User: How can an antibody grip a surface that mixes acidic and amide side chains, which water solvates well, with greasy methionines and tyrosines? The site is on a transporter-associated domain-containing protein from Vibrio.

Target: MRVDIAGRLLGDFFLEAKVAIADIGLYYGLDISDYPENMTLEMLVYQQVGDQPEQGDSFYWQGLTWVVARVRDWRVQLVGLKLPMN

Starting Fv: VH: EVQLVQSGAEVKKPGASVKVSCKASGYSITHSEAHWVRQAPGQGLEWIGGILPGFSVTKYRQKFQGRVTMTADTSTSTVYMELSSLRSEDTAVYYCARELIIKKRHGGVKMLDVWGQGTLVTVSS VL: DVQVTQSPSSLSASVGDRVTITCRSSQSLIDEAGINFLSWYLHKPGKAPQLLIYEASTRESGVPDRFSGSGSGTDFTLTISSLQPEDFATYYCMQTLKYPYTFGQGTKVEIK

This is the structural model for those sequences.
Amino acid sequence: MRVDIAGRLLGDFFLEAKVAIADIGLYYGLDISDYPENMTLEMLVYQQVGDQPEQGDSFYWQGLTWVVARVRDWRVQLVGLKLPMN
Amino acid sequence: EVQLVQSGAEVKKPGASVKVSCKASGYSITHSEAHWVRQAPGQGLEWIGGILPGFSVTKYRQKFQGRVTMTADTSTSTVYMELSSLRSEDTAVYYCARELIIKKRHGGVKMLDVWGQGTLVTVSS
Amino acid sequence: DVQVTQSPSSLSASVGDRVTITCRSSQSLIDEAGINFLSWYLHKPGKAPQLLIYEASTRESGVPDRFSGSGSGTDFTLTISSLQPEDFATYYCMQTLKYPYTFGQGTKVEIK
Repeated sequence: MRVDIAGRLLGDFFLEAKVAIADIGLYYGLDISDYPENMTLEMLVYQQVGDQPEQGDSFYWQGLTWVVARVRDWRVQLVGLKLPMN
Repeated sequence: EVQLVQSGAEVKKPGASVKVSCKASGYSITHSEAHWVRQAPGQGLEWIGGILPGFSVTKYRQKFQGRVTMTADTSTSTVYMELSSLRSEDTAVYYCARELIIKKRHGGVKMLDVWGQGTLVTVSS
Repeated sequence: DVQVTQSPSSLSASVGDRVTITCRSSQSLIDEAGINFLSWYLHKPGKAPQLLIYEASTRESGVPDRFSGSGSGTDFTLTISSLQPEDFATYYCMQTLKYPYTFGQGTKVEIK
């Protein structure tokens, strides 16, 4: 994973969009009890920002800020996670 | 130009199943949620569930869990809802609808902007 | 589940009347970004429901100016400033903040 100044503006950590939210839920304290076990970050992005996500699109979810970090061929490939500054 | 066209009316006996189709045109269904809503005679609108077609990810209202299955065929731009173990109280007009998300600075607001014409399902003995 | 309750359940009005319909949610419909996840629909027998208002107050394209929405959080209002013959219908609010999505029970607007 390459991180530069533009990448840091898009997140403190970067996750492949194909990762299931259940697999990262323990890591980030996510409550995924109301979500399908096979739901990925990519699916979450489409549910949060719609069918035409662009790099830099962001949303609040589960008390965290999530950012679309890379889109290729109309597919979200990478999602950035921004941690609270405090 | 965005349209949703549903399959025709159905008459079923209690205990049977029904599968309603909803063919979309004017947009790609793959990353847009499709939702199903019904209205029984003398009743209001009731949300049944939704599907994100490209991933076959579904969410159902709990009262329908175990009896409803939503599927999609992206190659034909069609979504489906199948309701099993039909009862007389399932008599209703069933609508499909597209969820539109309008992006905001963070996230986006959701609404059902385009609806199919409705499919009457009658369950009678 | 988020409960959404409309008032009144029905009303009678004449062409030209101002009509006000309220919608109350059991939980706030504002997300962390300050966006209200409430929309209003019009439904006539034999027709598909029609989106009127989204984001509490934003009119859908093609919806006449006489329709307006207001409110935030838990209390919302749909106003028809001068009722027209084509406005006799049942009106629904719907929340889309949380699954399951829920509709109000409807308000039937009838000719007096």

Model: It has to cover nonpolar surface while giving buried polar groups new partners. All structures and outcomes here are computed, not measured. H: and L: mark the antibody's heavy and light chains, each numbered sequentially; target residues have no prefix.

User: H:I101 lies against Q47 through G50. H:K103 touches V49, hydrogen-bonds to the Q52 backbone and salt-bridges E54 and D57. True or false: H:I101T with H:K103H would boost predicted affinity.

Model: False; it falls sharply, and no reliable binding arrangement emerges. Losing both nonpolar bulk and positive charge may explain it.

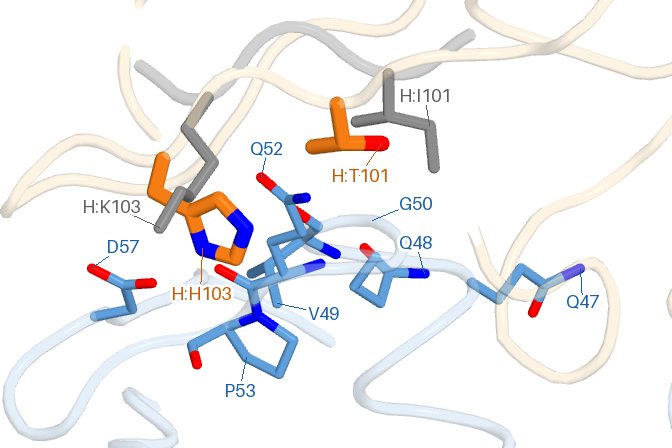
H:I101T and H:K103H near Q47–G50 and D57, with old side chains gray, new ones orange and target residues blue. Here and below, any dashes link polar atoms that lie close in one sampled model; the text goes by what most predictions agree on, which may be fewer bonds.

User: H:H106 hydrogen-bonds to S58 and Y60 and leans on Y60; L:Y99 grazes Q47. Do H:H106F and L:Y99K make a weaker predicted binder?

Model: No, a stronger one, which becomes the current lead. H:F106 rests against S58, Y60 and T65, while L:K99 only brushes Q47. A nonpolar ring may suit this strand surface, though either replacement could contribute.

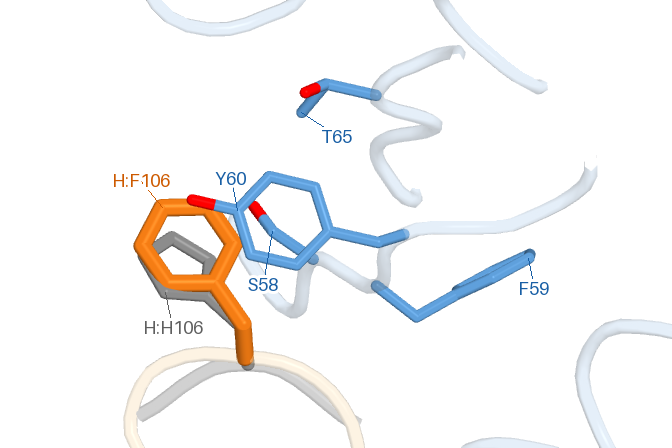
H:H106F beside S58, F59, Y60 and T65.

User: L:A33 touches Y60, and L:K99 skims Q47. How would binding shift with L:A33R and L:K99R?

Model: It is predicted to weaken. Both positions keep their contacts, but H:F106 trades its S58 contact for a backbone hydrogen bond with Y60. Extra bulk beside Y60 may nudge that loop.

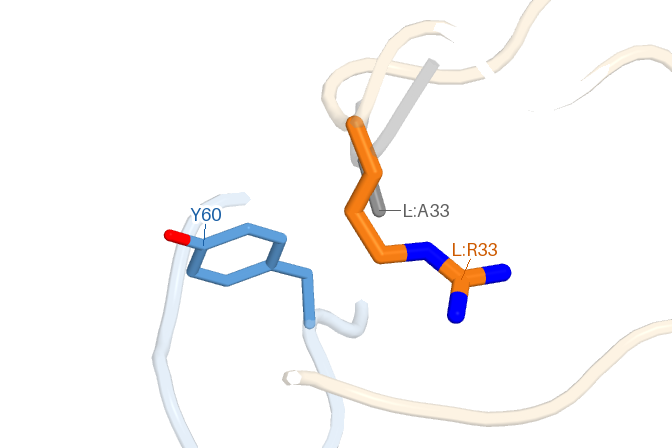
L:A33R beside Y60.

User: H:S28 grazes D51, H:V57 touches M39, and L:N36 has no lasting contact. Classify H:S28N, H:V57L and L:N36E together as affinity-enhancing, affinity-reducing or neutral.

Model: Affinity-enhancing in the prediction, so this becomes the current lead. H:L57 reaches both M39 and M43, the other two gain no contacts, and H:K103 loses its E54 bridge. Leucine's longer reach plausibly covers the methionines better, but its effect is not isolated.

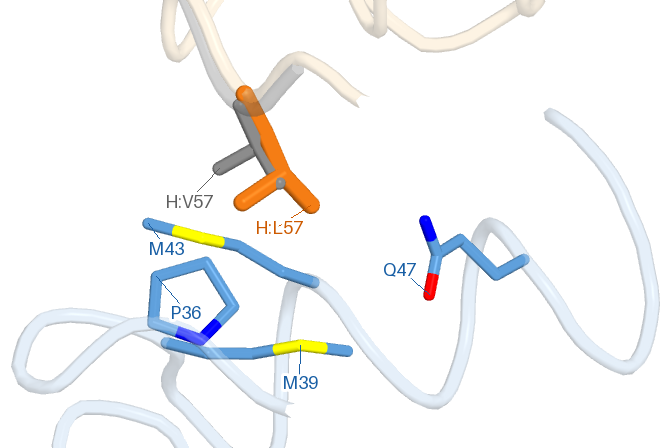
H:V57L among P36, M39, M43 and Q47.

User: H:I101 covers Q47 through G50, H:F106 meets S58 through Y60 and T65, and L:E60 has no stable contact. True or false: H:I101V, H:F106H and L:E60A would boost affinity.

Model: False; predicted affinity plunges, with no dependable placement on the target. Thinning two nonpolar contacts might contribute, but this round cannot assign blame.

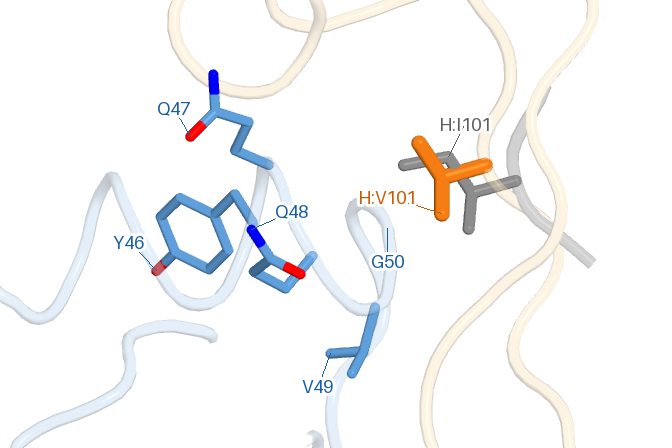
H:I101V beside Y46–G50.

User: H:T30 also lacks a stable contact. Does H:T30A, with the same H:I101V and H:F106H, make a weaker binder?

Model: No, predicted binding is about unchanged, and the current lead stays. H:V101 reaches only V49 and G50, and H:A30 makes no steady contact. H:H106 hydrogen-bonds to S58 and Y60 and H:K103 regains E54, perhaps compensating.

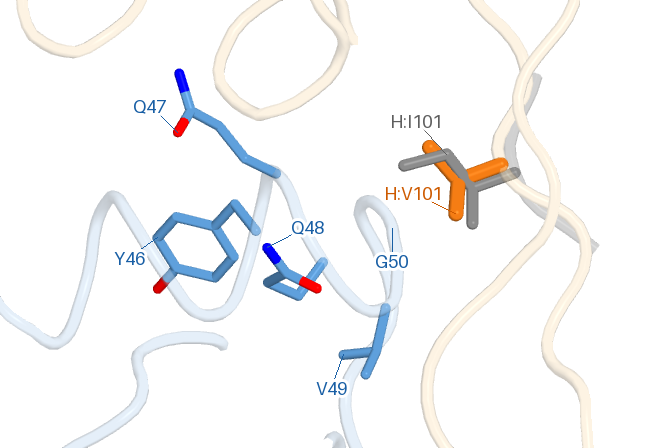
H:I101V with Y46–G50.

User: L:E32 and L:A33 both rest on Y60. How would binding shift with L:E32V and L:A33M?

Model: It is expected to weaken greatly, and the complex becomes too uncertain to read contacts from. Methionine may crowd Y60, or valine may fit worse than glutamate.

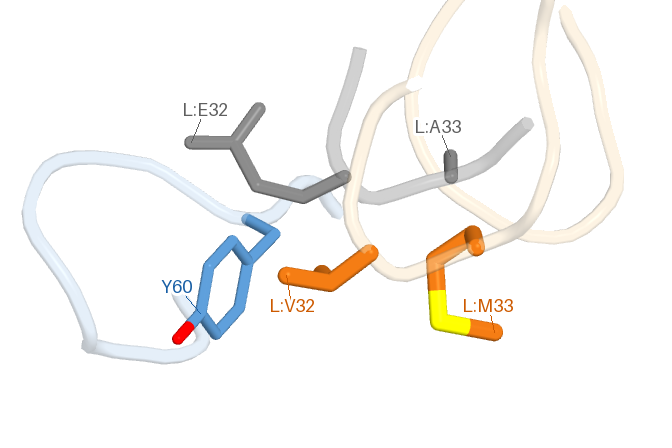
L:E32V and L:A33M beside Y60.

User: H:F106 covers S58 through Y60 and T65; L:F37 and L:T58 hold no lasting contacts. How would you classify H:F106H with L:F37M and L:T58I?

Model: Strongly affinity-reducing, as modelled. H:H106 touches S58 and F59 and hydrogen-bonds to S58 and the Y60 backbone, while the light-chain pair stays unengaged. Farther off, H:S32 loses its D51 bond, and H:F55 slides from E42 and Y46 to N38 and M39. Altered loop support may be shifting the whole fit.

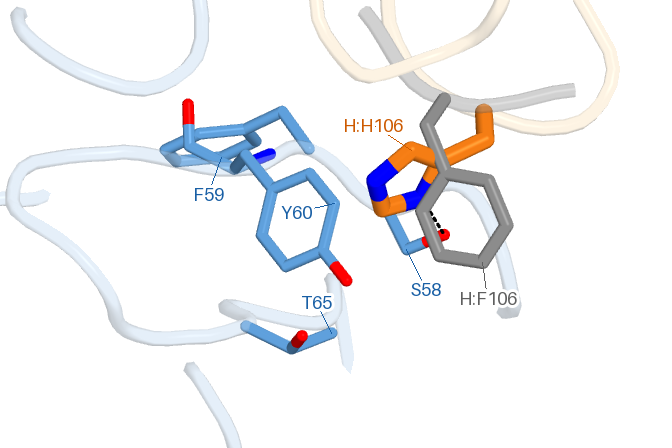
H:F106H beside S58, F59, Y60 and T65.

User: True or false: H:I101V alone, at the contact with Q47 through G50, would boost affinity.

Model: False; computed affinity drops steeply, leaving no trustworthy pose. Isoleucine's extra carbon probably helps cover this helix end. The cost seems to depend on context, since valine is tolerated alongside H:T30A and H:F106H.

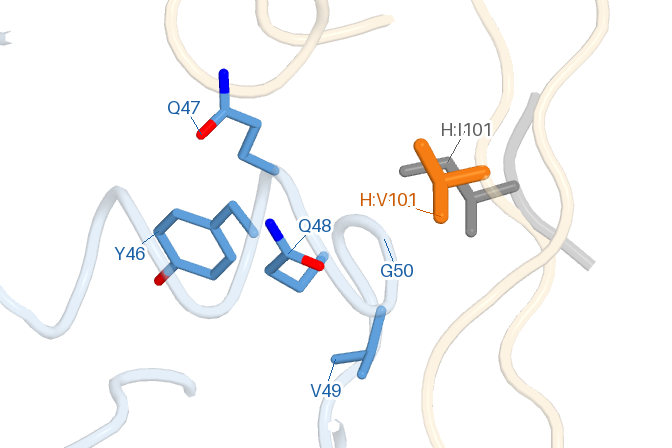
H:I101V next to Y46–G50.

User: H:H31 touches Y46 and D51, H:K103 engages D57 and the Q52 backbone, and L:K99 brushes Q47. Do H:H31T, H:K103F and L:K99S make a weaker binder?

Model: Yes, far weaker by prediction, with no settled arrangement. Phenylalanine cannot replace lysine's salt bridge or side-chain hydrogen bond, a likely cost, though the other replacements may matter too.

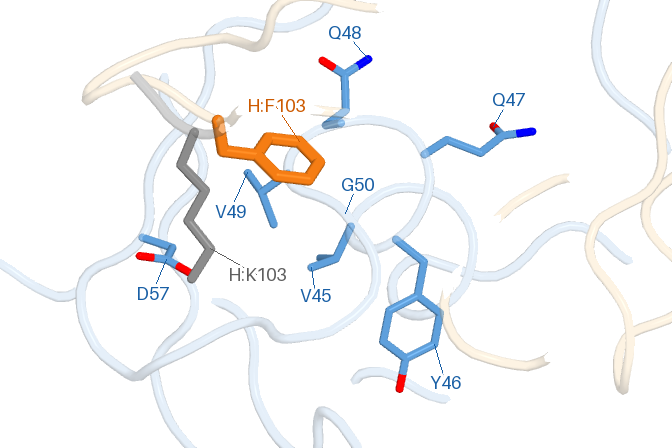
H:K103F, overlaid on the earlier design's pose, near V45–G50 and D57.

User: H:L52 sits against M43. How would binding shift with H:L52V?

Model: It is predicted to weaken severely, and the antibody finds no convincing position. The shorter, beta-branched valine probably cannot cover M43 as leucine does.

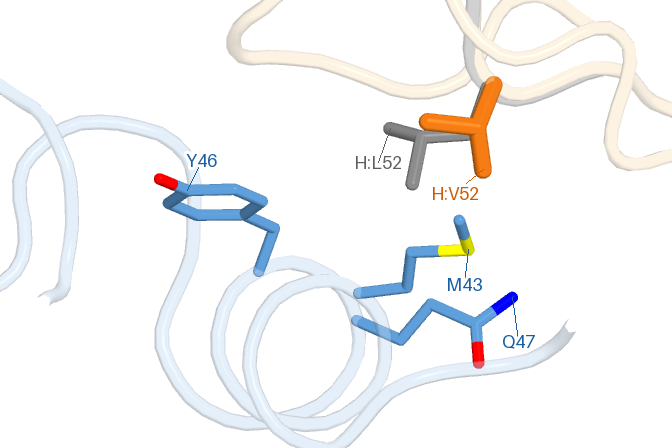
H:L52V, overlaid on the earlier design's pose, near M43, Y46 and Q47.

User: L:E60 has no consistent target partner. Classify L:E60A alone.

Model: Neutral in the prediction, so it is not kept. Alanine is equally unengaged, while H:K103 regains E54 and H:F106 loses F59. By itself, this replacement does not explain the earlier drop with H:I101V and H:F106H.

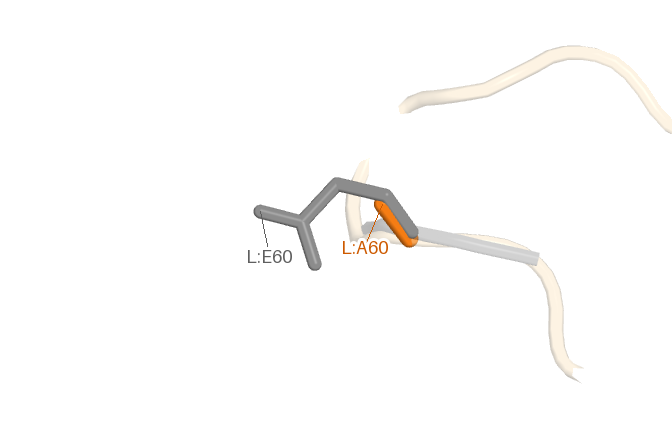
L:E60A, with no target residue close enough to draw.

User: H:F106 lies on S58 through Y60 and T65. True or false: H:F106Y would boost affinity.

Model: False; modelled affinity stays about level, and phenylalanine remains. Tyrosine keeps S58 and Y60 but loses F59 and T65, suggesting that the ring does the work and the hydroxyl brings no net gain.

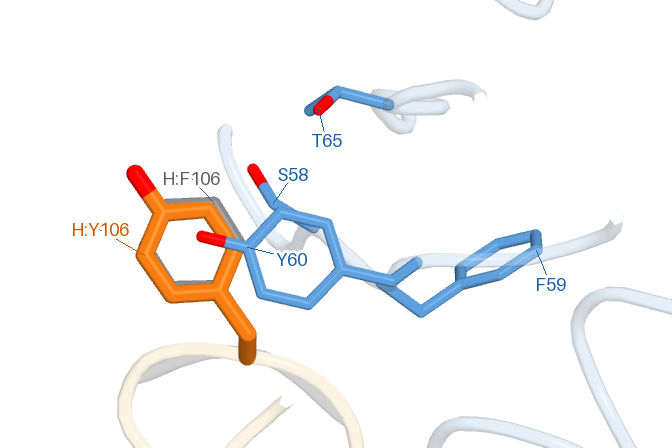
H:F106Y beside S58, F59, Y60 and T65.

User: H:T30 makes no sustained contact. Does H:T30P make a weaker binder?

Model: No, a stronger one by prediction, and it becomes the current lead. Proline has no steady contact either, but H:N28 now touches D51 and hydrogen-bonds to its backbone. H:K103 regains E54, while H:F106 loses F59. Proline restricts the backbone and may hold the first heavy-chain loop in a shape that suits D51.

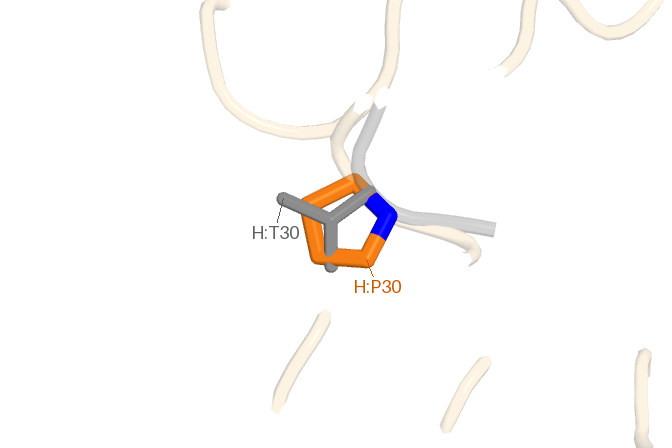
H:T30P, with no target residue near enough to show.

User: Besides that H:N28 contact with D51, H:H31 touches Y46 and D51, and H:G108 bonds backbone to backbone with Q48. Classify H:N28W, H:H31M and H:G108S together.

Model: Strongly affinity-reducing, as computed. H:W28 merely grazes D51, H:M31 keeps both partners, and H:S108 bonds to the Q48 backbone. H:L52 loses M43, and Q47 meets H:L57 instead of H:I101. The lost D51 bond and a disturbed glycine-rich loop are both plausible causes.

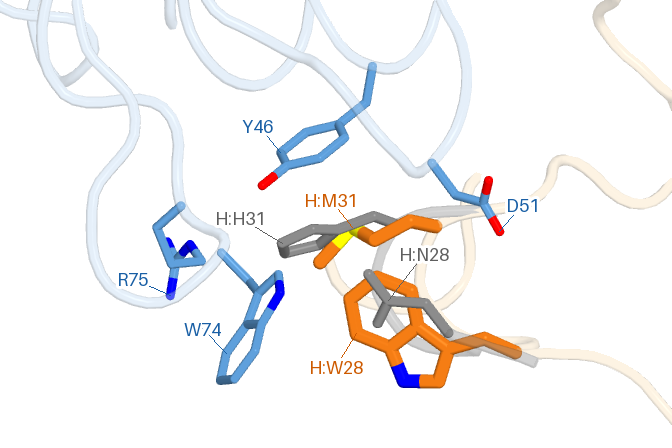
H:H31M and H:N28W near Y46, D51, W74 and R75.

User: L:A33 nestles against Y60. How would binding shift with L:A33Y?

Model: It is expected to weaken greatly. Tyrosine still touches Y60, but H:G108 loses its backbone bond with Q48. As with arginine here, bulk may displace the neighboring heavy-chain loop.

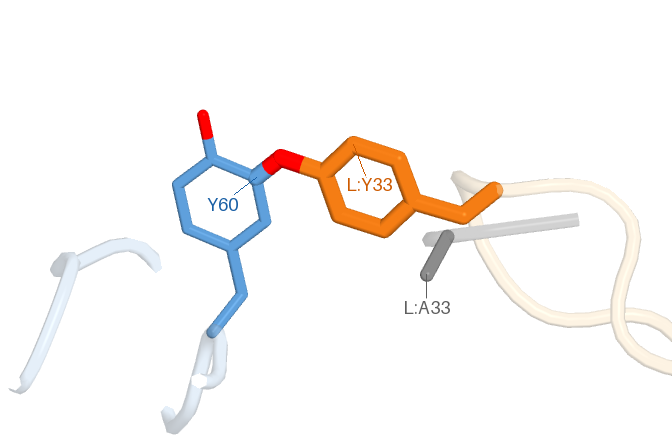
L:A33Y beside Y60.

User: Which design comes out best overall?

Model: The current lead, carrying H:S28N, H:T30P, H:V57L, H:H106F, L:N36E and L:Y99K. It is predicted to bind far better than the start, with a confidently modelled interface.

Its sequence: VH: EVQLVQSGAEVKKPGASVKVSCKASGYNIPHSEAHWVRQAPGQGLEWIGGILPGFSLTKYRQKFQGRVTMTADTSTSTVYMELSSLRSEDTAVYYCARELIIKKRFGGVKMLDVWGQGTLVTVSS VL: DVQVTQSPSSLSASVGDRVTITCRSSQSLIDEAGIEFLSWYLHKPGKAPQLLIYEASTRESGVPDRFSGSGSGTDFTLTISSLQPEDFATYYCMQTLKKPYTFGQGTKVEIK

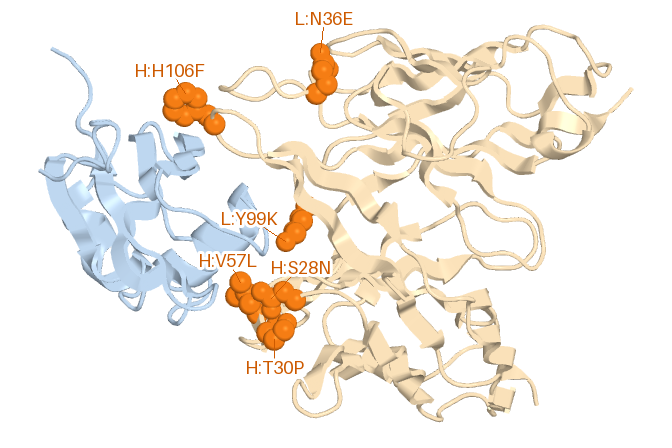
The final complex, with the target pale blue, the binder pale orange and side chains that differ from the start as orange spheres.

User: What does this target want from a binder?

Model: The predictions favor nonpolar side chains with enough reach along the helix: H:L52, H:F55 and H:L57 around M43, and H:I101 across Q47 through G50. At Y60 they favor phenylalanine or tyrosine at H:106, with L:E32 and a small L:A33 alongside.

The favored design also supplies polar partners: positive H:K103 for E54 and D57, H:N28 and H:S32 for D51, and H:E33 and H:K110 for Q47. H:H31 covers Y46 and D51, H:P30 probably shapes that loop, and H:G107 and H:G108 pair with the backbones of S58 and Q48.

The predictions argue against shortening H:L52 or H:I101 and against enlarging L:A33. Removing the charge of H:K103 also looks costly, though that evidence comes only from combined replacements.